# Shaping a nanobody against a RelE/ParE family toxin

A histidine on a helix, able both to hydrogen-bond and to pack against other side chains, marks the binding site on this type II toxin-antitoxin system RelE/ParE family toxin from Gammaproteobacteria. The structures and binding effects described here are plausible, but all are computed rather than measured.

Target: MRKVVFEGNTLETIRQLPDNTRHRSGYEIDRVQKDKEPENWKPFSTIGQGAREIRIQVDRQYRIIYIAKFEDKVHVLHVFEKKTKKTRKSDIEIAKNRLKAVIRRYR

Starting nanobody: QVQLQESGGGLVQPGGSLRLSCAASGLTDDVIGMSWYRQAPGKERELVATTSASGSSTQYADSVKGRFTISRDNAKNTVSLQMNSLKPEDTAVYYCNLKGIDDDSLVSYWGQGTQVTVSS

Structure prediction before any mutation:
């Protein structure tokens, strides 16, 4: 079972999610930790190769950006509410910068 | 600190019903959810049903949808699994699980398990 590394403030963001959203987040992350795919996800190659978004659509739209290709770990890069049809550039840049930091740690 | 105690297992005929209960103590305010897992001999432990801390969100394994119902009593800090229309393939040890956040990671707590046997 893979260890999860919560980059930046992502764990605190998860802790503060509404009850149903936090539950679904834990369920999906647990699947990734067990080498399963999330039940609702898409690739997010703009952030980087192997980056994915978990899509949580219970009440409000939430996204969990992660990458699971470095050692036996799952890196949670960003957690945010999607309020518009396109992902905000600021959210993309947060995830990109955190991915750069992750890659730097494995060099 | 967090302790989970299952009850309600037993021997039942096919088509019968059982209700499992899990009492939780030592809970903190960082509970993500509570779940029932099962493990048959020689198989991996599998998720059966899961519910959020408030009970507002649930998910079920496909093999039990429509037959099993997970429910939570927040006043008593218990989670229950009502199992109807039981089949021999439901025979397993059933485990209560609590998933929470501890400082900087997701953590799981497990009960000792309760045996469910469905046999004619």
């Amino acid at each position: 079972m893979r260890k999860v590394v919560f980059e930046g403030n992502t764990l605190e963001t998860i802790r503060q999610l509404p009850d149903n959203t936090r539950h679904r987040s834990g369920y999906e992350i647990d699947r990734v930790q067990k080498d399963k795919e999330p039940e609702n996800w898409k690739p997010f190659s703009t952030i980087g190769q192997g980056a994915r978004e978990i899509r949580i659509q219970v009440d409000r739209q939430y996204r969990i950006i992660y990458i699971a290709k470095f050692e036996d770990k799952v890196h949670v890069l960003h957690v945010f509410e999607k309020k518009t049809k396109k992902t905000r550039k600021s959210d993309i840049e947060i995830a990109k910068n955190r991915l750069k930091a992750v890659i730097r740690r494995y060099r | 600190q967090v302790q989970l105690q299952e009850s309600g297992g037993g021997l039942v005929q096919p088509g019968g019903s059982l209700r499992l209960s899990c009492a939780a103590s030592g809970l903190t305010d960082d509970v993500i959810g509570m779940s029932w897992y099962r493990q048959a001999p020689g198989k991996e432990r599998e998720l059966v049903a899961t519910t959020s801390a408030s009970g507002s969100s649930t998910q079920y394994a496909d093999s039990v949808k429509g037959r099993f119902t997970i429910s939570r009593d927040n006043a008593k800090n218990t989670v229950s699994l009502q199992m109807n229309s039981l089949k021999p393939e439901d025979t397993a040890v059933y485990y209560c699980n609590l998933k929470g956040i501890d400082d900087d990671s997701l953590v799981s707590y497990w009960g000792q398990g309760t045996q469910v046997t469905v046999s004619s």

Numbering runs sequentially along each chain, not by an antibody scheme. Of the nanobody's binding loops, CDR2 meets that histidine, target His23, and nearby Asp19. CDR1 reaches target Arg15 and Arg22, while CDR3 covers target Phe6, Leu11 and Ile29. Every change is in the nanobody, and each mutant is compared with the reference, the best design so far.

## 1. What does Ile32→Leu + Gln59→Asp do?

Predicted binding is weaker. In CDR1, Leu32 keeps isoleucine's packing against target Arg22 but leaves His23. In CDR2, Asp59 turns a faint contact with target Arg24 into a salt bridge, yet sits near target Glu39. Repulsion there may offset the bridge, though either change could be responsible.

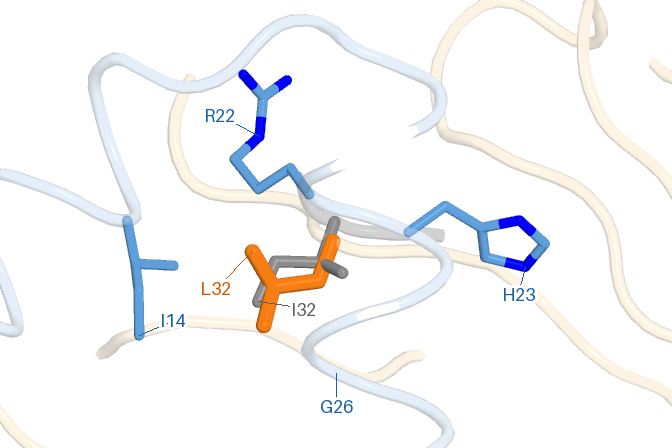
Ile32→Leu, with the old side chain gray, the new one orange, and target Ile14, Arg22, His23 and Gly26 blue. Each close-up shows one of several predicted models, with close polar atoms joined by dashes; the discussion ignores those that don't recur across predictions.

## 2. How does Ser52→Thr + Asp104→Gly fare?

The pair is predicted to diminish binding sharply. Thr52 in CDR2 keeps serine's contacts with target Asp19 and His23 and adds packing against Asp19 and Asn20, but framework Leu47 loses target Tyr27. CDR3 position 104 only grazes target Leu11 either way. The added methyl may crowd CDR2, or glycine may loosen CDR3.

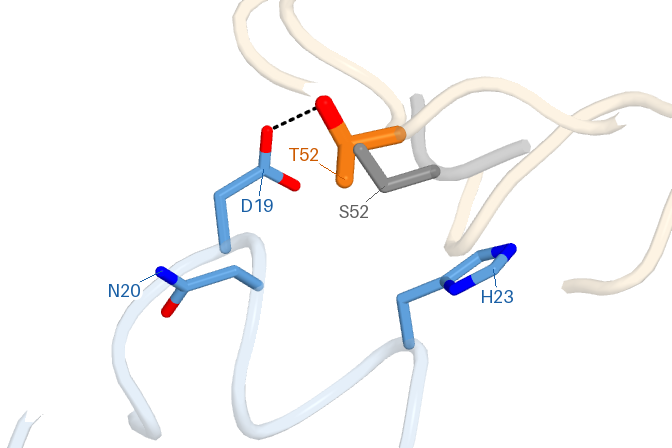
Ser52→Thr beside target Asp19, Asn20 and His23.

## 3. What follows from Ser105→Thr?

Predicted binding is essentially unchanged. This CDR3 residue skims target Phe6 and Leu11, and threonine adds only a light touch on Val4. The backbone hydrogen bond from nanobody Val31 to target Arg22 disappears without evident cost.

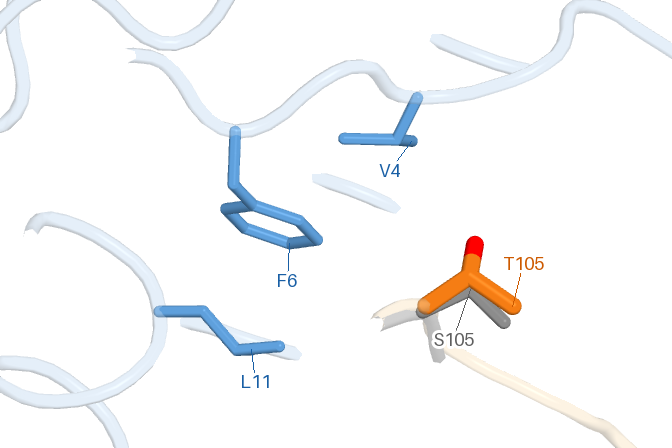
Ser105→Thr near target Val4, Phe6 and Leu11.

## 4. What happens with Ser54→Ala + Ser57→Lys?

This mutant has weaker predicted binding. In CDR2, Ala54 retains the backbone hydrogen bond to target Asp19 but replaces the hydroxyl's bond with packing. Lys57 stays against target Asn20 while losing His23. The missing hydroxyl at 54 or the long, charged lysine could each be to blame.

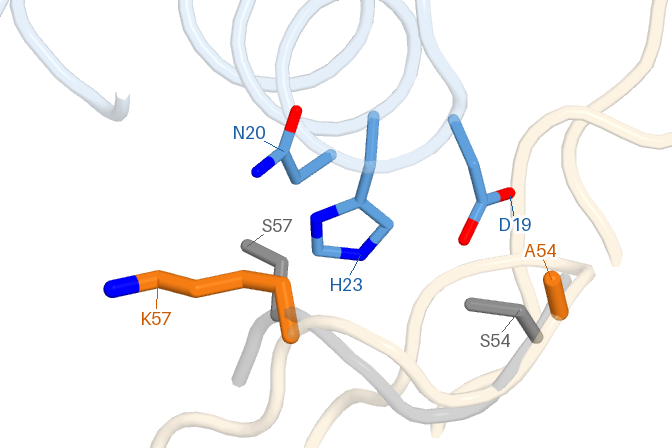
Ser54→Ala + Ser57→Lys with target Asp19, Asn20 and His23.

## 5. What does Gly33→Ala + Ser57→Pro do?

Predicted binding is much weaker. Originally Gly33 in CDR1 brushes target His23, while Ser57 hydrogen-bonds to it. The mutant cannot be placed reliably on the target, so contacts offer no explanation. Both changes restrict the backbone and might distort the loops.

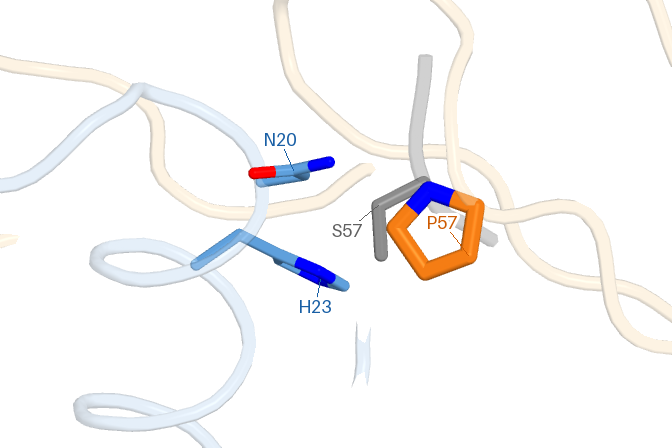
Ser57→Pro with target Asn20 and His23.

## 6. How does Ile101→Tyr fare?

It is predicted to diminish binding greatly. Tyr101 in CDR3 rests against target Leu11 and Arg15, as isoleucine does, but nanobody Ile32 loses its packing with target Arg22. The larger, more polar side chain may fit this spot poorly and disturb its neighbours.

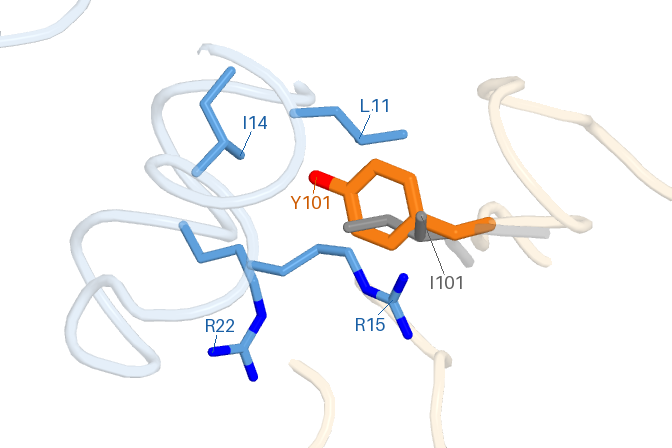
Ile101→Tyr among target Leu11, Ile14, Arg15 and Arg22.

## 7. What comes of Ser57→Tyr?

Predicted binding becomes weaker. The ring lies against target Asn20 and His23 and reaches Val58. However, both position 57 and the backbone of nanobody Thr51 stop hydrogen-bonding to target His23, suggesting that the rigid bulk nudges CDR2 out of place.

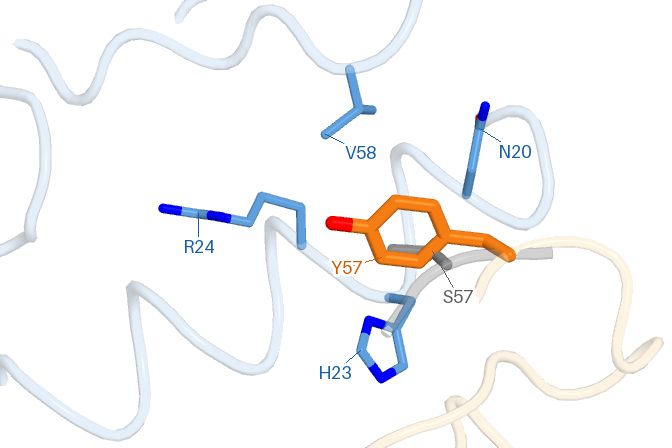
Ser57→Tyr near target Asn20, His23, Arg24 and Val58.

## 8. What happens with Ser56→Leu + Ser105→Asp?

Predicted binding stays about level. Leu56 in CDR2 gives up serine's hydrogen bond to target Asp19 and merely brushes Asn20, which gains a hydrogen bond from nanobody Ser52. Asp105 remains at the fringe of target Phe6 and Leu11. Both positions seem tolerant.

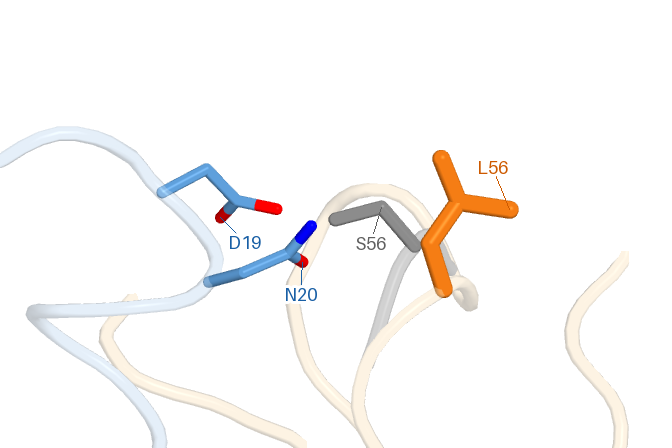
Ser56→Leu beside target Asp19 and Asn20.

## 9. What follows from Asp104→Glu + Ser105→Thr?

Together they are predicted to boost binding, and both enter the reference. Each keeps its light contacts and reaches a little farther, Glu104 toward target Phe6 and Thr105 toward target Val4. Such faint contacts hardly explain the gain. Since Thr105 alone is neutral, the benefit probably comes from Glu104 or the combination.

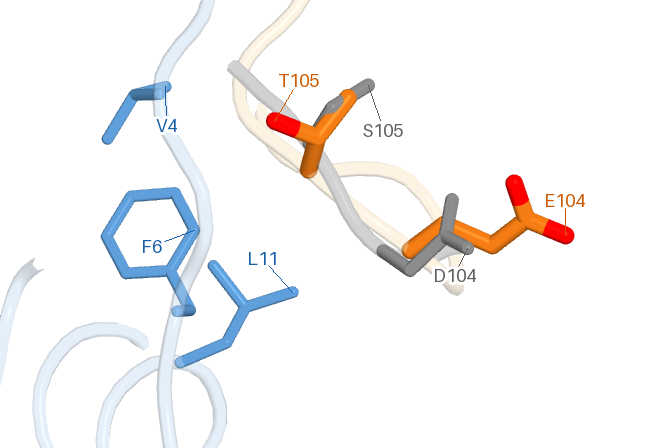
Asp104→Glu + Ser105→Thr near target Val4, Phe6 and Leu11.

## 10. What does Ser56→His do?

It leaves predicted binding about the same. Like leucine, histidine forfeits the hydrogen bond to target Asp19 and only skims Asn20, further suggesting that this bond is dispensable.

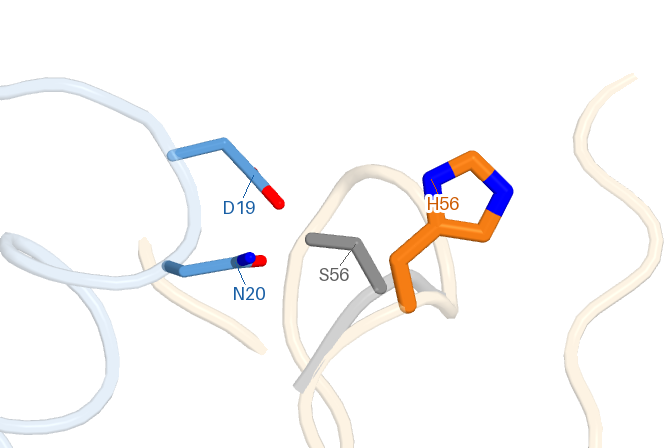
Ser56→His beside target Asp19 and Asn20.

## 11. How does Ile32→Thr + Asp103→Asn fare?

Predicted binding is far weaker. Thr32 keeps target Arg22 but loses His23, while CDR3 position 103 stays marginal to target Leu11 and Arg15. Nanobody Lys99 now lies near the like charge of target Lys34. Less hydrophobic surface at 32 may matter, as may removing a negative charge near target Arg15.

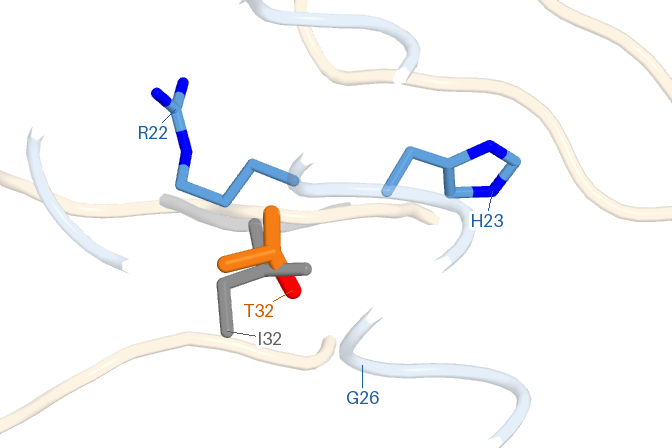
Ile32→Thr with target Arg22, His23 and Gly26.

## 12. What comes of Ile32→Phe?

Predicted binding is stronger, and Phe32 joins the reference. The ring keeps target Arg22 and exchanges His23 for Ile14, plausibly filling hydrophobic space beyond isoleucine's reach. Nanobody Gln59 gains hydrogen bonds to target Arg24 and Tyr27, as does nanobody Lys99 to target Gln33. These gains apparently outweigh some lost contacts with target Arg15.

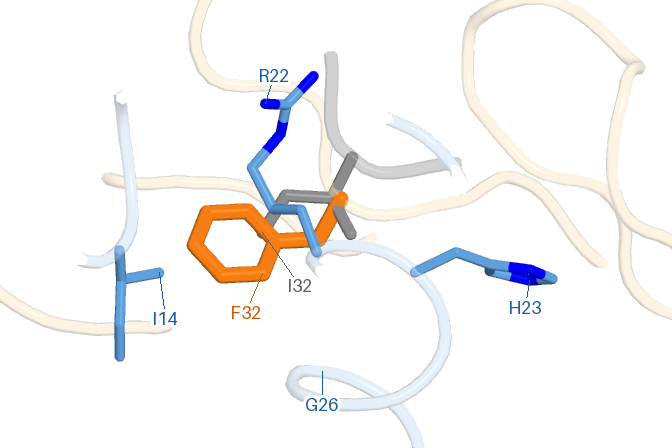
Ile32→Phe among target Ile14, Arg22, His23 and Gly26.

## 13. What happens with Ile101→Asp + Glu104→Leu?

These changes are predicted to diminish binding severely. In the current reference, Ile101 lies against target Phe6 and Leu11; aspartate loses Phe6 and forms a salt bridge with Arg15. Leu104 keeps glutamate's packing with target Leu11 and adds a backbone hydrogen bond to Phe6.

Meanwhile, nanobody Asp29 replaces its neighbour Asp30 in bridging to target Arg15, and nanobody Gln59 loses its hydrogen bonds. Placing a charge against a hydrophobic patch may be costly, although neither change is tested alone.

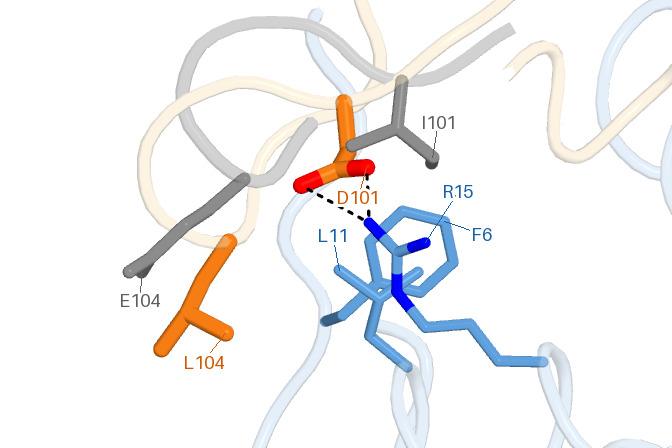
Ile101→Asp + Glu104→Leu with target Phe6, Leu11 and Arg15.

## 14. What does Ser57→Gln do?

Predicted binding holds steady. Glutamine preserves the packing with target Asn20 and the hydrogen bond to His23. Its flexible, neutral side chain also bonds to the backbone of Asn20, without evident benefit.

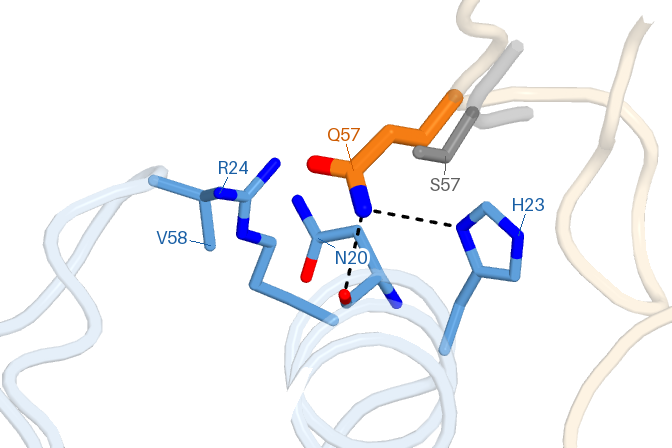
Ser57→Gln near target Asn20, His23, Arg24 and Val58.

## 15. What follows from Ser57→Ala?

There is no appreciable shift in predicted binding. Alanine still rests against target Asn20 but cannot hydrogen-bond to His23. That bond therefore looks optional, and its loss alone is unlikely to explain the lysine and tyrosine mutants.

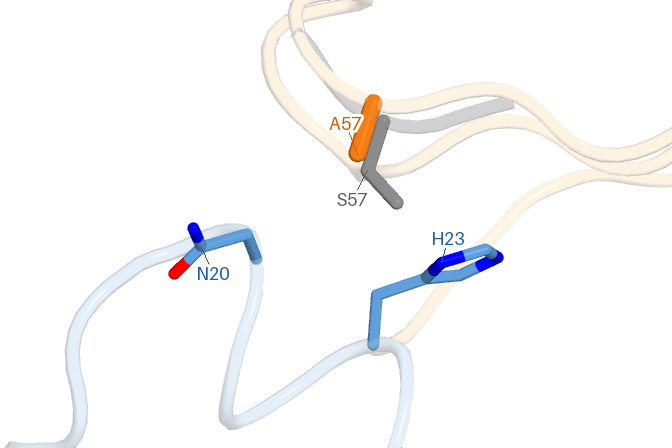
Ser57→Ala beside target Asn20 and His23.

## 16. How does Val31→Phe + Ala53→Ser fare?

Predicted binding is much weaker. Where Val31 in CDR1 only grazes target Arg22, phenylalanine spreads across Leu11, Ile14, Arg15 and Arg22. Yet Ser53 in CDR2 loses alanine's backbone hydrogen bond to target Asp19, nanobody Asp30 loses its bridge to target Arg15, and nanobody Gln59 leaves target Tyr27. Either change might shift how the nanobody sits.

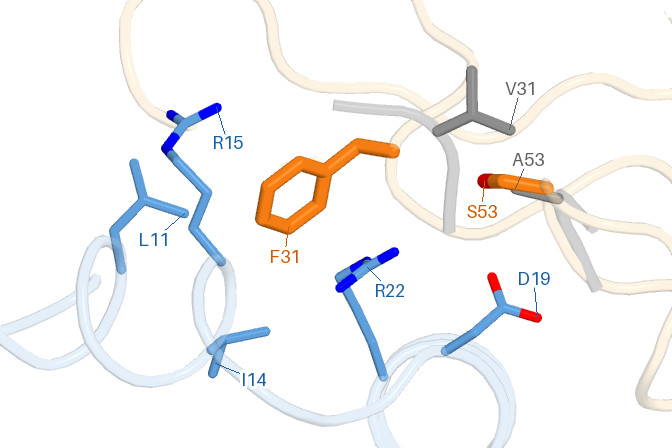
Val31→Phe + Ala53→Ser with target Leu11, Ile14, Arg15, Asp19 and Arg22.

## What this target wants from a binder

The best design overall carries Ile32→Phe + Asp104→Glu + Ser105→Thr. Its predicted binding is far stronger than the starting nanobody's, and its interface is modelled with confidence.

Final nanobody: QVQLQESGGGLVQPGGSLRLSCAASGLTDDVFGMSWYRQAPGKERELVATTSASGSSTQYADSVKGRFTISRDNAKNTVSLQMNSLKPEDTAVYYCNLKGIDDETLVSYWGQGTQVTVSS

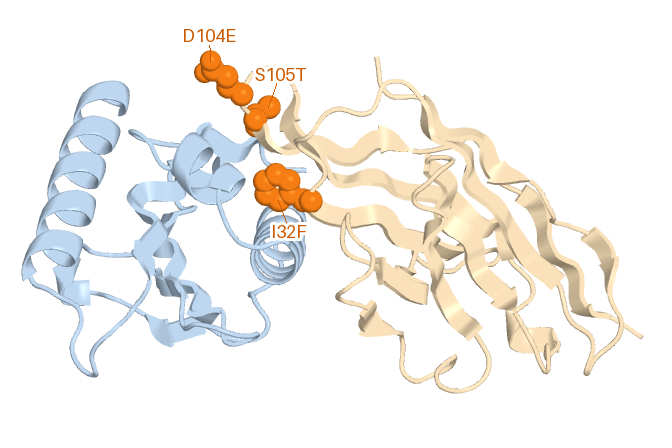
The final complex, with the target pale blue, the nanobody pale orange and the changed side chains as orange spheres.

Around target Asp19 and His23, the predictions favor a compact CDR2, with the small residues at 50 to 54 supplying hydroxyl and backbone hydrogen bonds. Nanobody position 56 is permissive, and 57 accepts serine, alanine or glutamine.

For the hydrophobic surface, they favor Phe32 against target Ile14 and Arg22, and aliphatic Ile101 against target Phe6 and Leu11. In the final model, Glu104 rests on target Leu11, Thr105 bonds to the backbone of target Val4, and Leu106 covers target Val4, Phe6 and Ile29. Polar partners complete the interface: nanobody Asp30 with target Arg15, nanobody Lys99 with target Asp30, and nanobody Gln59 with target Arg24 and Tyr27.

The predictions disfavor tyrosine at 57 or 101. Paired changes suggest, less certainly, avoiding charge at 101, leucine or threonine at 32, proline or lysine at 57, and added bulk at 31, 52 or 53. New contacts are no guarantee of stronger predicted binding, especially when they displace established ones.